Designing a nanobody against a type VI secretion protein

The target was a type VI secretion protein from Pseudomonadota: MSARLFLTFGFALLAGCSFFGPKVDLDSLTLDVAPKANDDTPIAVDFIAVNDPDLLKQLSGISARQWFAEREQYQRDYRQLMSVWGLELVPGQFIDRQPFPLGGKRAAGLLVFASYNTPGAHRLRLDDQSDAWLKFDSREMSLVSKEN

The starting nanobody, numbered sequentially along its chain: QVQLVESGGGLVQAGGSLRLSCAASGRTDNIIGVGWFRQAPGKEREFVAAIILITGSIYYADSVKGRFTISRDNAKNTVYLQMNSLKPEDTAVYYCAAETVDDEDDYGPDVNIYWGQGTQVTVSS

Predicted starting complex, target first:
Amino acid sequence: MSARLFLTFGFALLAGCSFFGPKVDLDSLTLDVAPKANDDTPIAVDFIAVNDPDLLKQLSGISARQWFAEREQYQRDYRQLMSVWGLELVPGQFIDRQPFPLGGKRAAGLLVFASYNTPGAHRLRLDDQSDAWLKFDSREMSLVSKEN
Amino acid sequence: QVQLVESGGGLVQAGGSLRLSCAASGRTDNIIGVGWFRQAPGKEREFVAAIILITGSIYYADSVKGRFTISRDNAKNTVYLQMNSLKPEDTAVYYCAAETVDDEDDYGPDVNIYWGQGTQVTVSS
């Protein structure tokens, strides 16, 4: 299929065109929340597949606090350029191989925001892996994955 | 679904100019972006330029910045690629592509890509 030939066109990613942006490869998530994480309060987590290089750059410069405060407006302004899925996690929760609903969406990038109470961006850019393990520690989330 | 027809290709001397057109017909109300790509013999298809219709954002490949200009005429459902200062390296089949939102789910749009048939551009030295 010609679409797979476009996916092998990797150096065009520096040009930043969403028209050949890869589809999100991520199929499943493991979500691993430490006991008493986030001062023993729930954590809202939003995943965003962003199909526009400028929007991706803009969102890569904001914090989770700003995202959660402004996400309705972002979705009104850019509805056709992003897909959003989120859930709420509780301290001590472990979810094994949660199916990822944004798999297969066209995107220039995939971002994650977590609503920690502490200061910080609380934002991750996910790689093009089929599975990801996200650890939500006391004050920050991280990706537990194989090294590149 | 959308159909795309490119025109304006041809043979031109190095340093010359051409203007490509991409006319959209069929279902056009769901187009969110239009781009130009090119493929030289024996090479992979490469990005040239794109316009995101819903934001107006414009993108160019580094190899064409300053020489090529993408523009649109919404009344005619047509996107143009003005190609100036052409080089032999620009020789390729040029394809128009459209990103469309064909459906939406609870999480966001399902975006598909539709391609034109291509138009040959040949730049002689």

All structures and binding effects described here were computed with a model, not measured in the lab.

The first design, Y107H+P109N, ranked far lower than the starting nanobody and was dropped. Originally, Y107 in the binder's CDR3 made a backbone hydrogen bond with target V84 and lay against W85, P101 and L102. Nearby, P109 touched target Q80 and hydrogen bonded to K105 through its backbone. The model could not place the mutant reliably, so its contacts are unknown. A smaller, more polar ring and the loss of proline's stiffness could each have unsettled the loop.

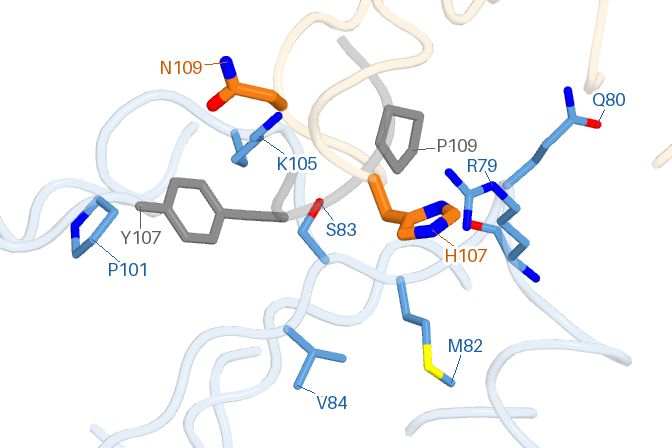
Y107H+P109N laid onto the earlier pose near target Q80, V84, P101 and K105, with old side chains gray, new ones orange and target residues blue. Here and below, any dashes link polar atoms that lie close in one sampled model; a bond that most other predictions lack is treated as absent in the text.

With I52V+V111Y, predicted affinity was higher, and this became the working design, the base for further mutations. In CDR3, V111 had touched only target R106. Tyrosine kept that contact, reached N51 and hydrogen bonded to the backbone of Q80. In CDR2, shortening I52 to valine preserved contact with target F19 but gave up L81. The tyrosine's longer reach and polar tip are the likelier explanation, although the two mutations were not tested apart.

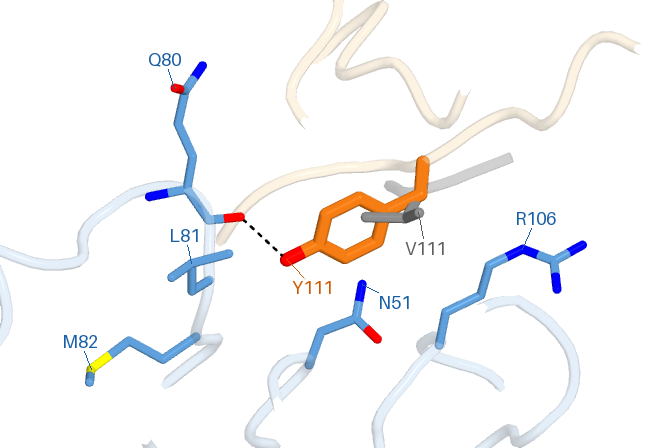
V111Y beside target N51, Q80 and R106.

Y59F+P109I made a far poorer predicted binder and was discarded. Phenylalanine at CDR2 position 59 still sat against target F19, P53 and D54, but the tyrosine's hydrogen bonds to D52 and the D54 backbone were gone. I109 stayed on target Q80 while its backbone hydrogen bond moved from K105 to S83. Binder Y107 and G108 also lost their backbone bonds to the target. Either the missing hydroxyl or a disturbed CDR3 could account for the drop.

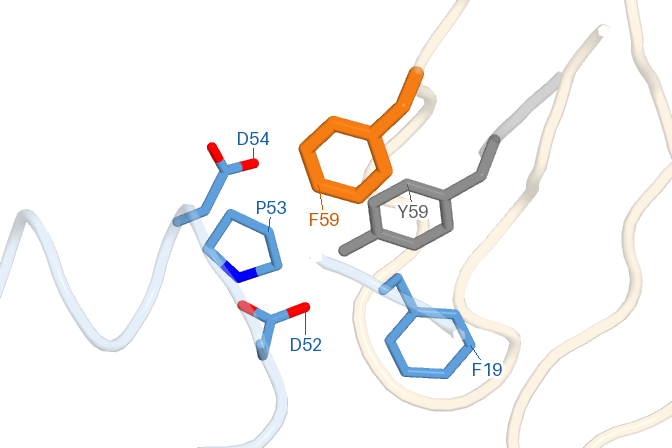
Y59F among target F19, D52, P53 and D54.

Next came I54P+D110E, which ranked higher and became the working design. Proline at CDR2 position 54 kept isoleucine's contact with target L81. In CDR3, E110 only grazed target K105, where D110 had formed a salt bridge. Elsewhere, binder V52 gained contact with target D52, S57 with D54, and framework F37 with F19. Proline may have held CDR2 in a better-fitting shape, though its effect was not isolated. The salt bridge from position 110 appeared dispensable.

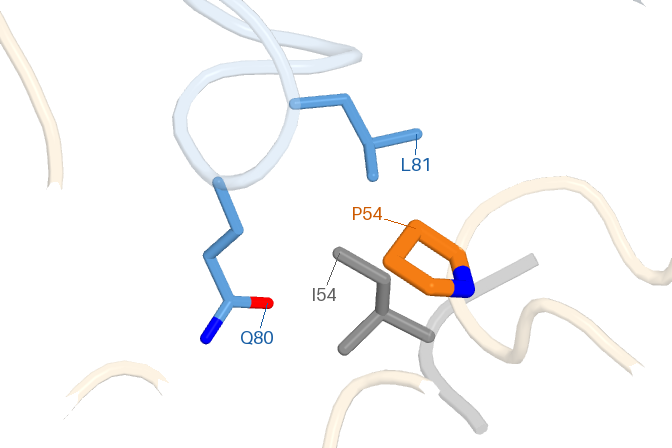
I54P next to target Q80 and L81.

Predicted affinity was far lower for Y107L+G108A, so the working design stood. Leucine made no lasting contact in place of the tyrosine, giving up the backbone bond to target V84 and the surface formed by W85, P101 and L102. A108 merely brushed target S83 and K105, without glycine's backbone hydrogen bond, and binder D105 lost its salt bridge to K105. New salt bridges from binder E99 to target R106 and from D103 to R79 did not compensate. This stretch of CDR3 seems to have lost its anchor.

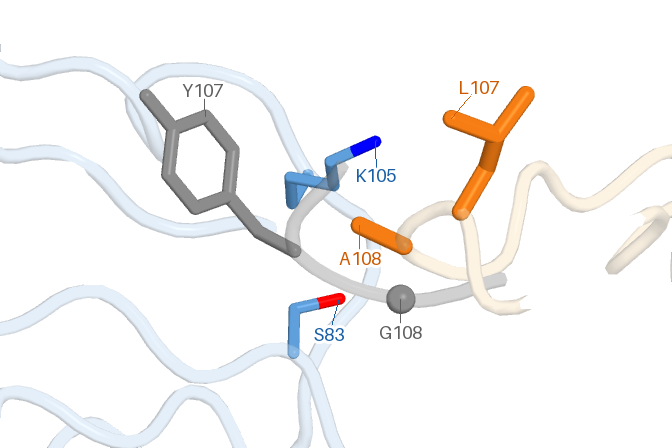
Y107L+G108A near target S83 and K105, with the old binder laid onto the new pose.

I32L+S57R also ranked far lower and was set aside. I32 in CDR1 had rested against target Q80, while S57 in CDR2 had hydrogen bonded to target D54. Arginine might seem a natural partner for an aspartate, but it is much longer than serine and may not have fitted. Leucine's different branching could also have mattered. Without a dependable structure for the mutant, the cause remained open.

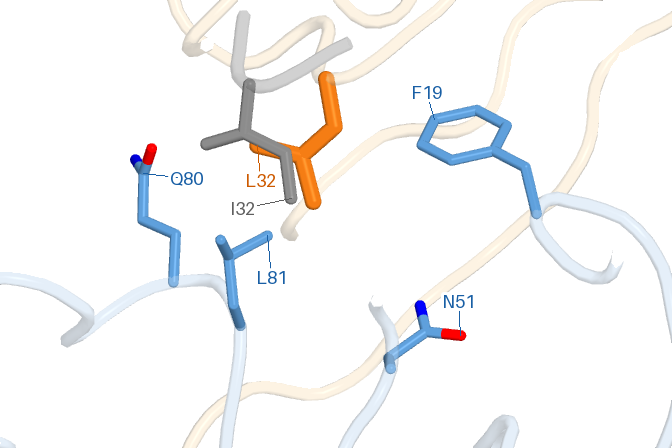
I32L near target F19, N51, Q80 and L81.

The CDR3 pair E99L+V101I left predicted affinity about the same and was not kept. E99 had touched target F20 and hydrogen bonded to N51. Leucine gave up that bond and lay against both F19 and F20, plausibly an even trade of polar for hydrophobic contact. I101 met target Q80 just as valine had.

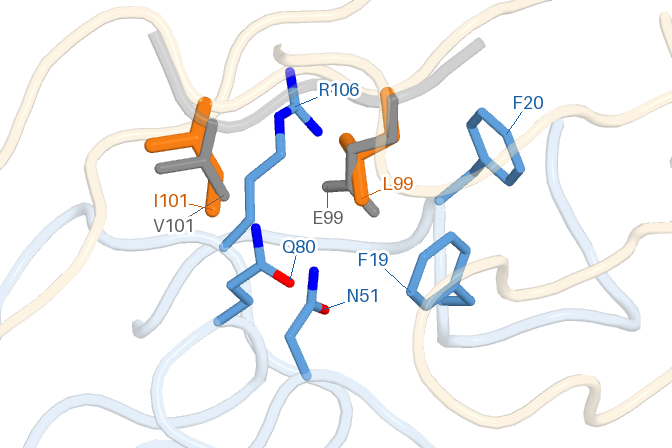
E99L+V101I with target F19, F20, N51, Q80 and R106.

E99A+Y107F was a much poorer predicted binder and went no further. Alanine, like leucine, touched target F19 and F20 and lacked the bond to N51. F107 retained all of the tyrosine's listed partners, including the backbone bond to target V84. However, binder G108 lost its hydrogen bond to target K105, and Y111 lost contact with R106. Too little bulk at 99 or the missing hydroxyl at 107 may have loosened CDR3, but contacts at the mutated sites do not explain so large a fall.

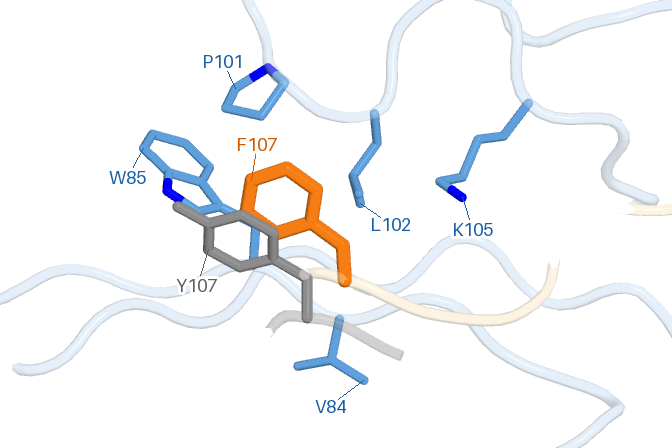
Y107F against target V84, W85, P101 and L102.

For G35T+A50L+Y111F, predicted affinity was far lower, and none of the three was retained. G35 in CDR1 had been just within reach of target F20, and A50 in CDR2 had touched F19. Enlarging both may have crowded the space those rings occupied. Phenylalanine at 111 also removed the hydroxyl that could bond to the target's Q80 backbone. No trustworthy pose emerged to distinguish these possibilities.

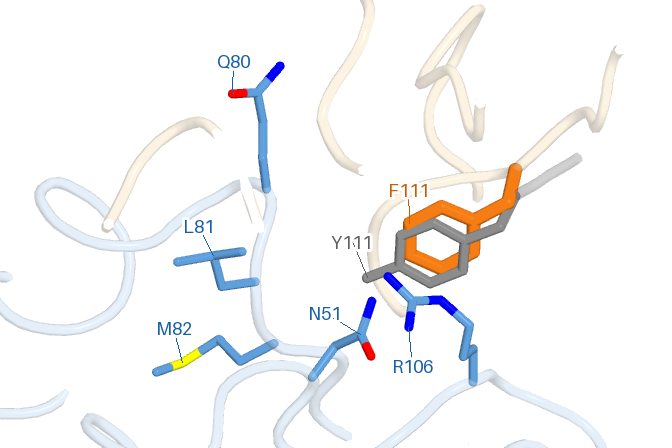
Y111F near target N51, Q80 and R106.

I32V+E99L ranked about level with the working design, which stayed in place. The shorter V32 still reached target Q80, and L99 again exchanged the N51 hydrogen bond for contact with F19. Binder F47 picked up target G16 and C17, while F37 lost F19. These shifts apparently balanced out.

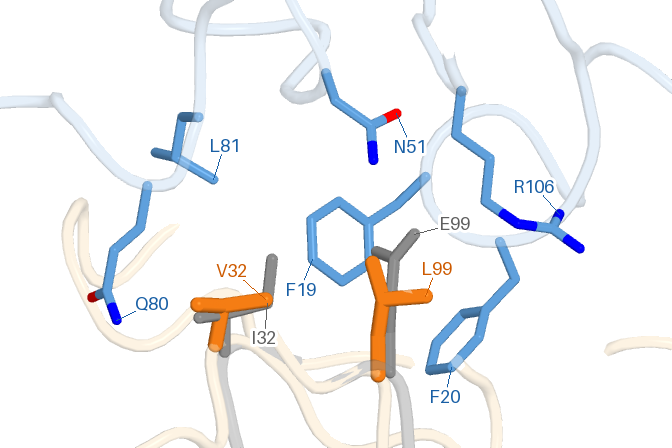
I32V+E99L with target F19, F20, N51 and Q80.

Combining E99L+D103G likewise brought no real change in predicted affinity, and the pair was not adopted. L99 lay against target F19 and F20 as before. CDR3 position 103 had no persistent target contact as either aspartate or glycine, which may explain why removing its charge was tolerated.

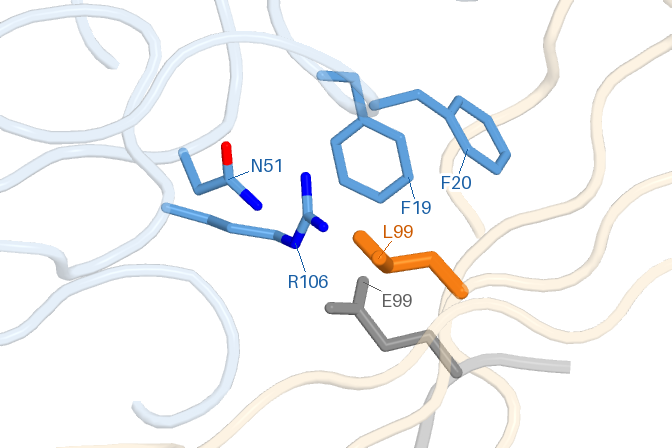
E99L beside target F19, F20, N51 and R106.

I58T+V101I ranked about the same and was not carried forward. Neither isoleucine nor threonine at CDR2 position 58 engaged the target steadily, though neighboring S57 lost its packing against target D54. I101 again touched only target Q80, so its extra carbon seemed to add little.

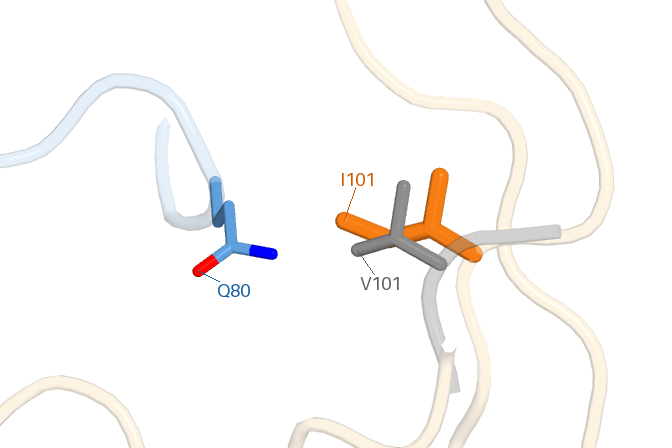
V101I next to target Q80.

With E99R+T100V, the nanobody was a poorer predicted binder, and the working design was unchanged. Arginine lay against target F19 and F20 and hydrogen bonded to their backbones, in place of glutamate's bond to N51. It also put a positive charge close to target R106, and binder I113 lost contact with that residue. CDR3 position 100 had no stable contact before or after. Repulsion between the arginines is therefore a reasonable suspect, despite the new hydrogen bonds.

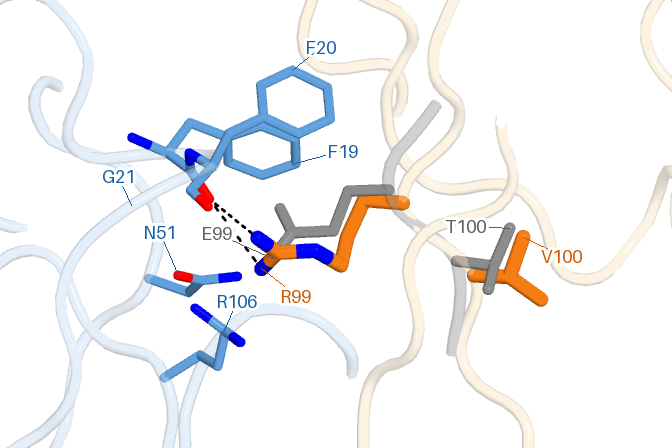
E99R+T100V near target F19, F20, N51 and R106.

L53Y+E99M+D103G ranked higher and became the working design. Methionine gave up the bond to target N51 and touched F19 and F20, as leucine had, but also reached R106. Its long, flexible, uncharged side chain may bridge those residues without arginine's repulsion. Neither position 53 in CDR2 nor position 103 made lasting target contact before or after. Since D103G had accompanied E99L without benefit, methionine is an appealing explanation, but an indirect contribution from Y53 cannot be excluded.

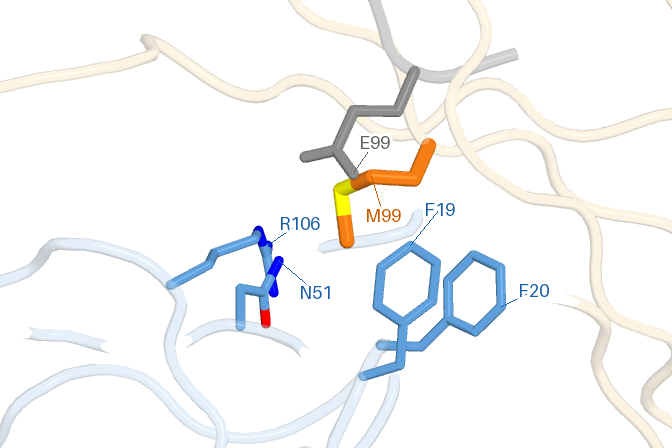
E99M among target F19, F20, N51 and R106.

Predicted affinity held about steady with G33S+G108T, which was not kept. In CDR1, serine turned glycine's faint contact with target F20 into a firmer one. T108 touched target S83 and hydrogen bonded to K105, which glycine had bound through its backbone. Meanwhile, target F19 gained contact with binder F47, A50 and Y59 but lost I32 and M99. The result looked like a reshuffling, and showed that position 108 did not have to be glycine.

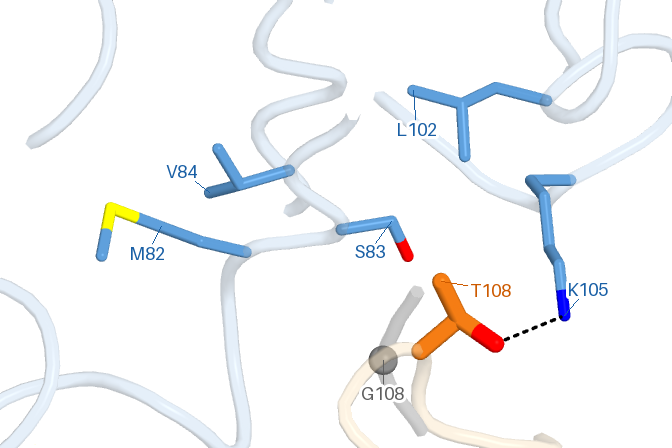
G108T near target S83, V84 and K105.

I32V+Y111H also ranked about the same, leaving the working design as it was. V32 kept target Q80 but no longer reached F19. Histidine reproduced the tyrosine's contacts with target N51 and R106 and its hydrogen bond to the Q80 backbone. This suggests that a ring able to donate a hydrogen bond suits position 111.

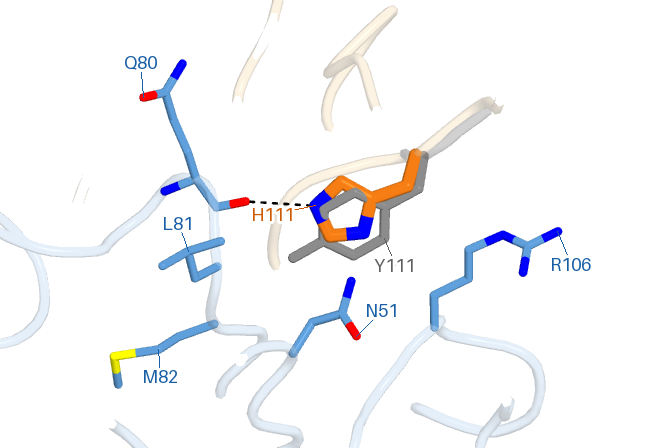
Y111H beside target N51, Q80 and R106.

The best design overall carried I52V+L53Y+I54P+E99M+D103G+D110E+V111Y. It ranked far higher than the starting nanobody, and its interface was predicted with confidence.

The final sequence was: QVQLVESGGGLVQAGGSLRLSCAASGRTDNIIGVGWFRQAPGKEREFVAAIVYPTGSIYYADSVKGRFTISRDNAKNTVYLQMNSLKPEDTAVYYCAAMTVDGEDDYGPEYNIYWGQGTQVTVSS

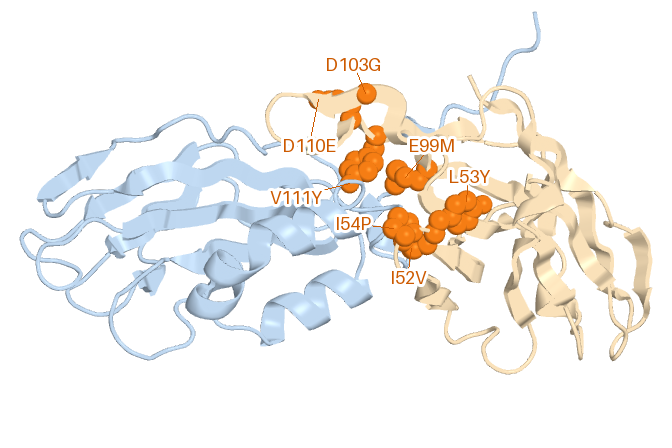
The final complex, with the target pale blue, the binder pale orange and side chains that differ from the start shown as orange spheres.

Taken together, the predictions favored a CDR3 with tyrosine at 107, bonded to the target's V84 backbone and lying against W85, P101 and L102. Proline at 109 and aspartate at 105 completed the hold on target Q80 and K105. Position 111 suited tyrosine or histidine, spanning target N51 and R106 while bonding to the Q80 backbone. Around target F19 and F20, the best design offered hydrophobic side chains, including methionine at 99, isoleucines at 32 and 113, and framework F37, with room left by G35 and A50. In CDR2, the favored arrangement put compact V52 and P54 against target L81, with the hydroxyls of T55, S57 and Y59 serving target D52 and D54.

The predictions argued against positive charge at binder position 99, replacing Y107 or P109, removing hydrogen bonding groups at 59 or 111, and adding bulk at 35, 50 or 57. Each warning came from mutations made in combination, so none is established for a single position. Modest substitutions at 58, 101 and 103, and valine at 32, appeared to be tolerated.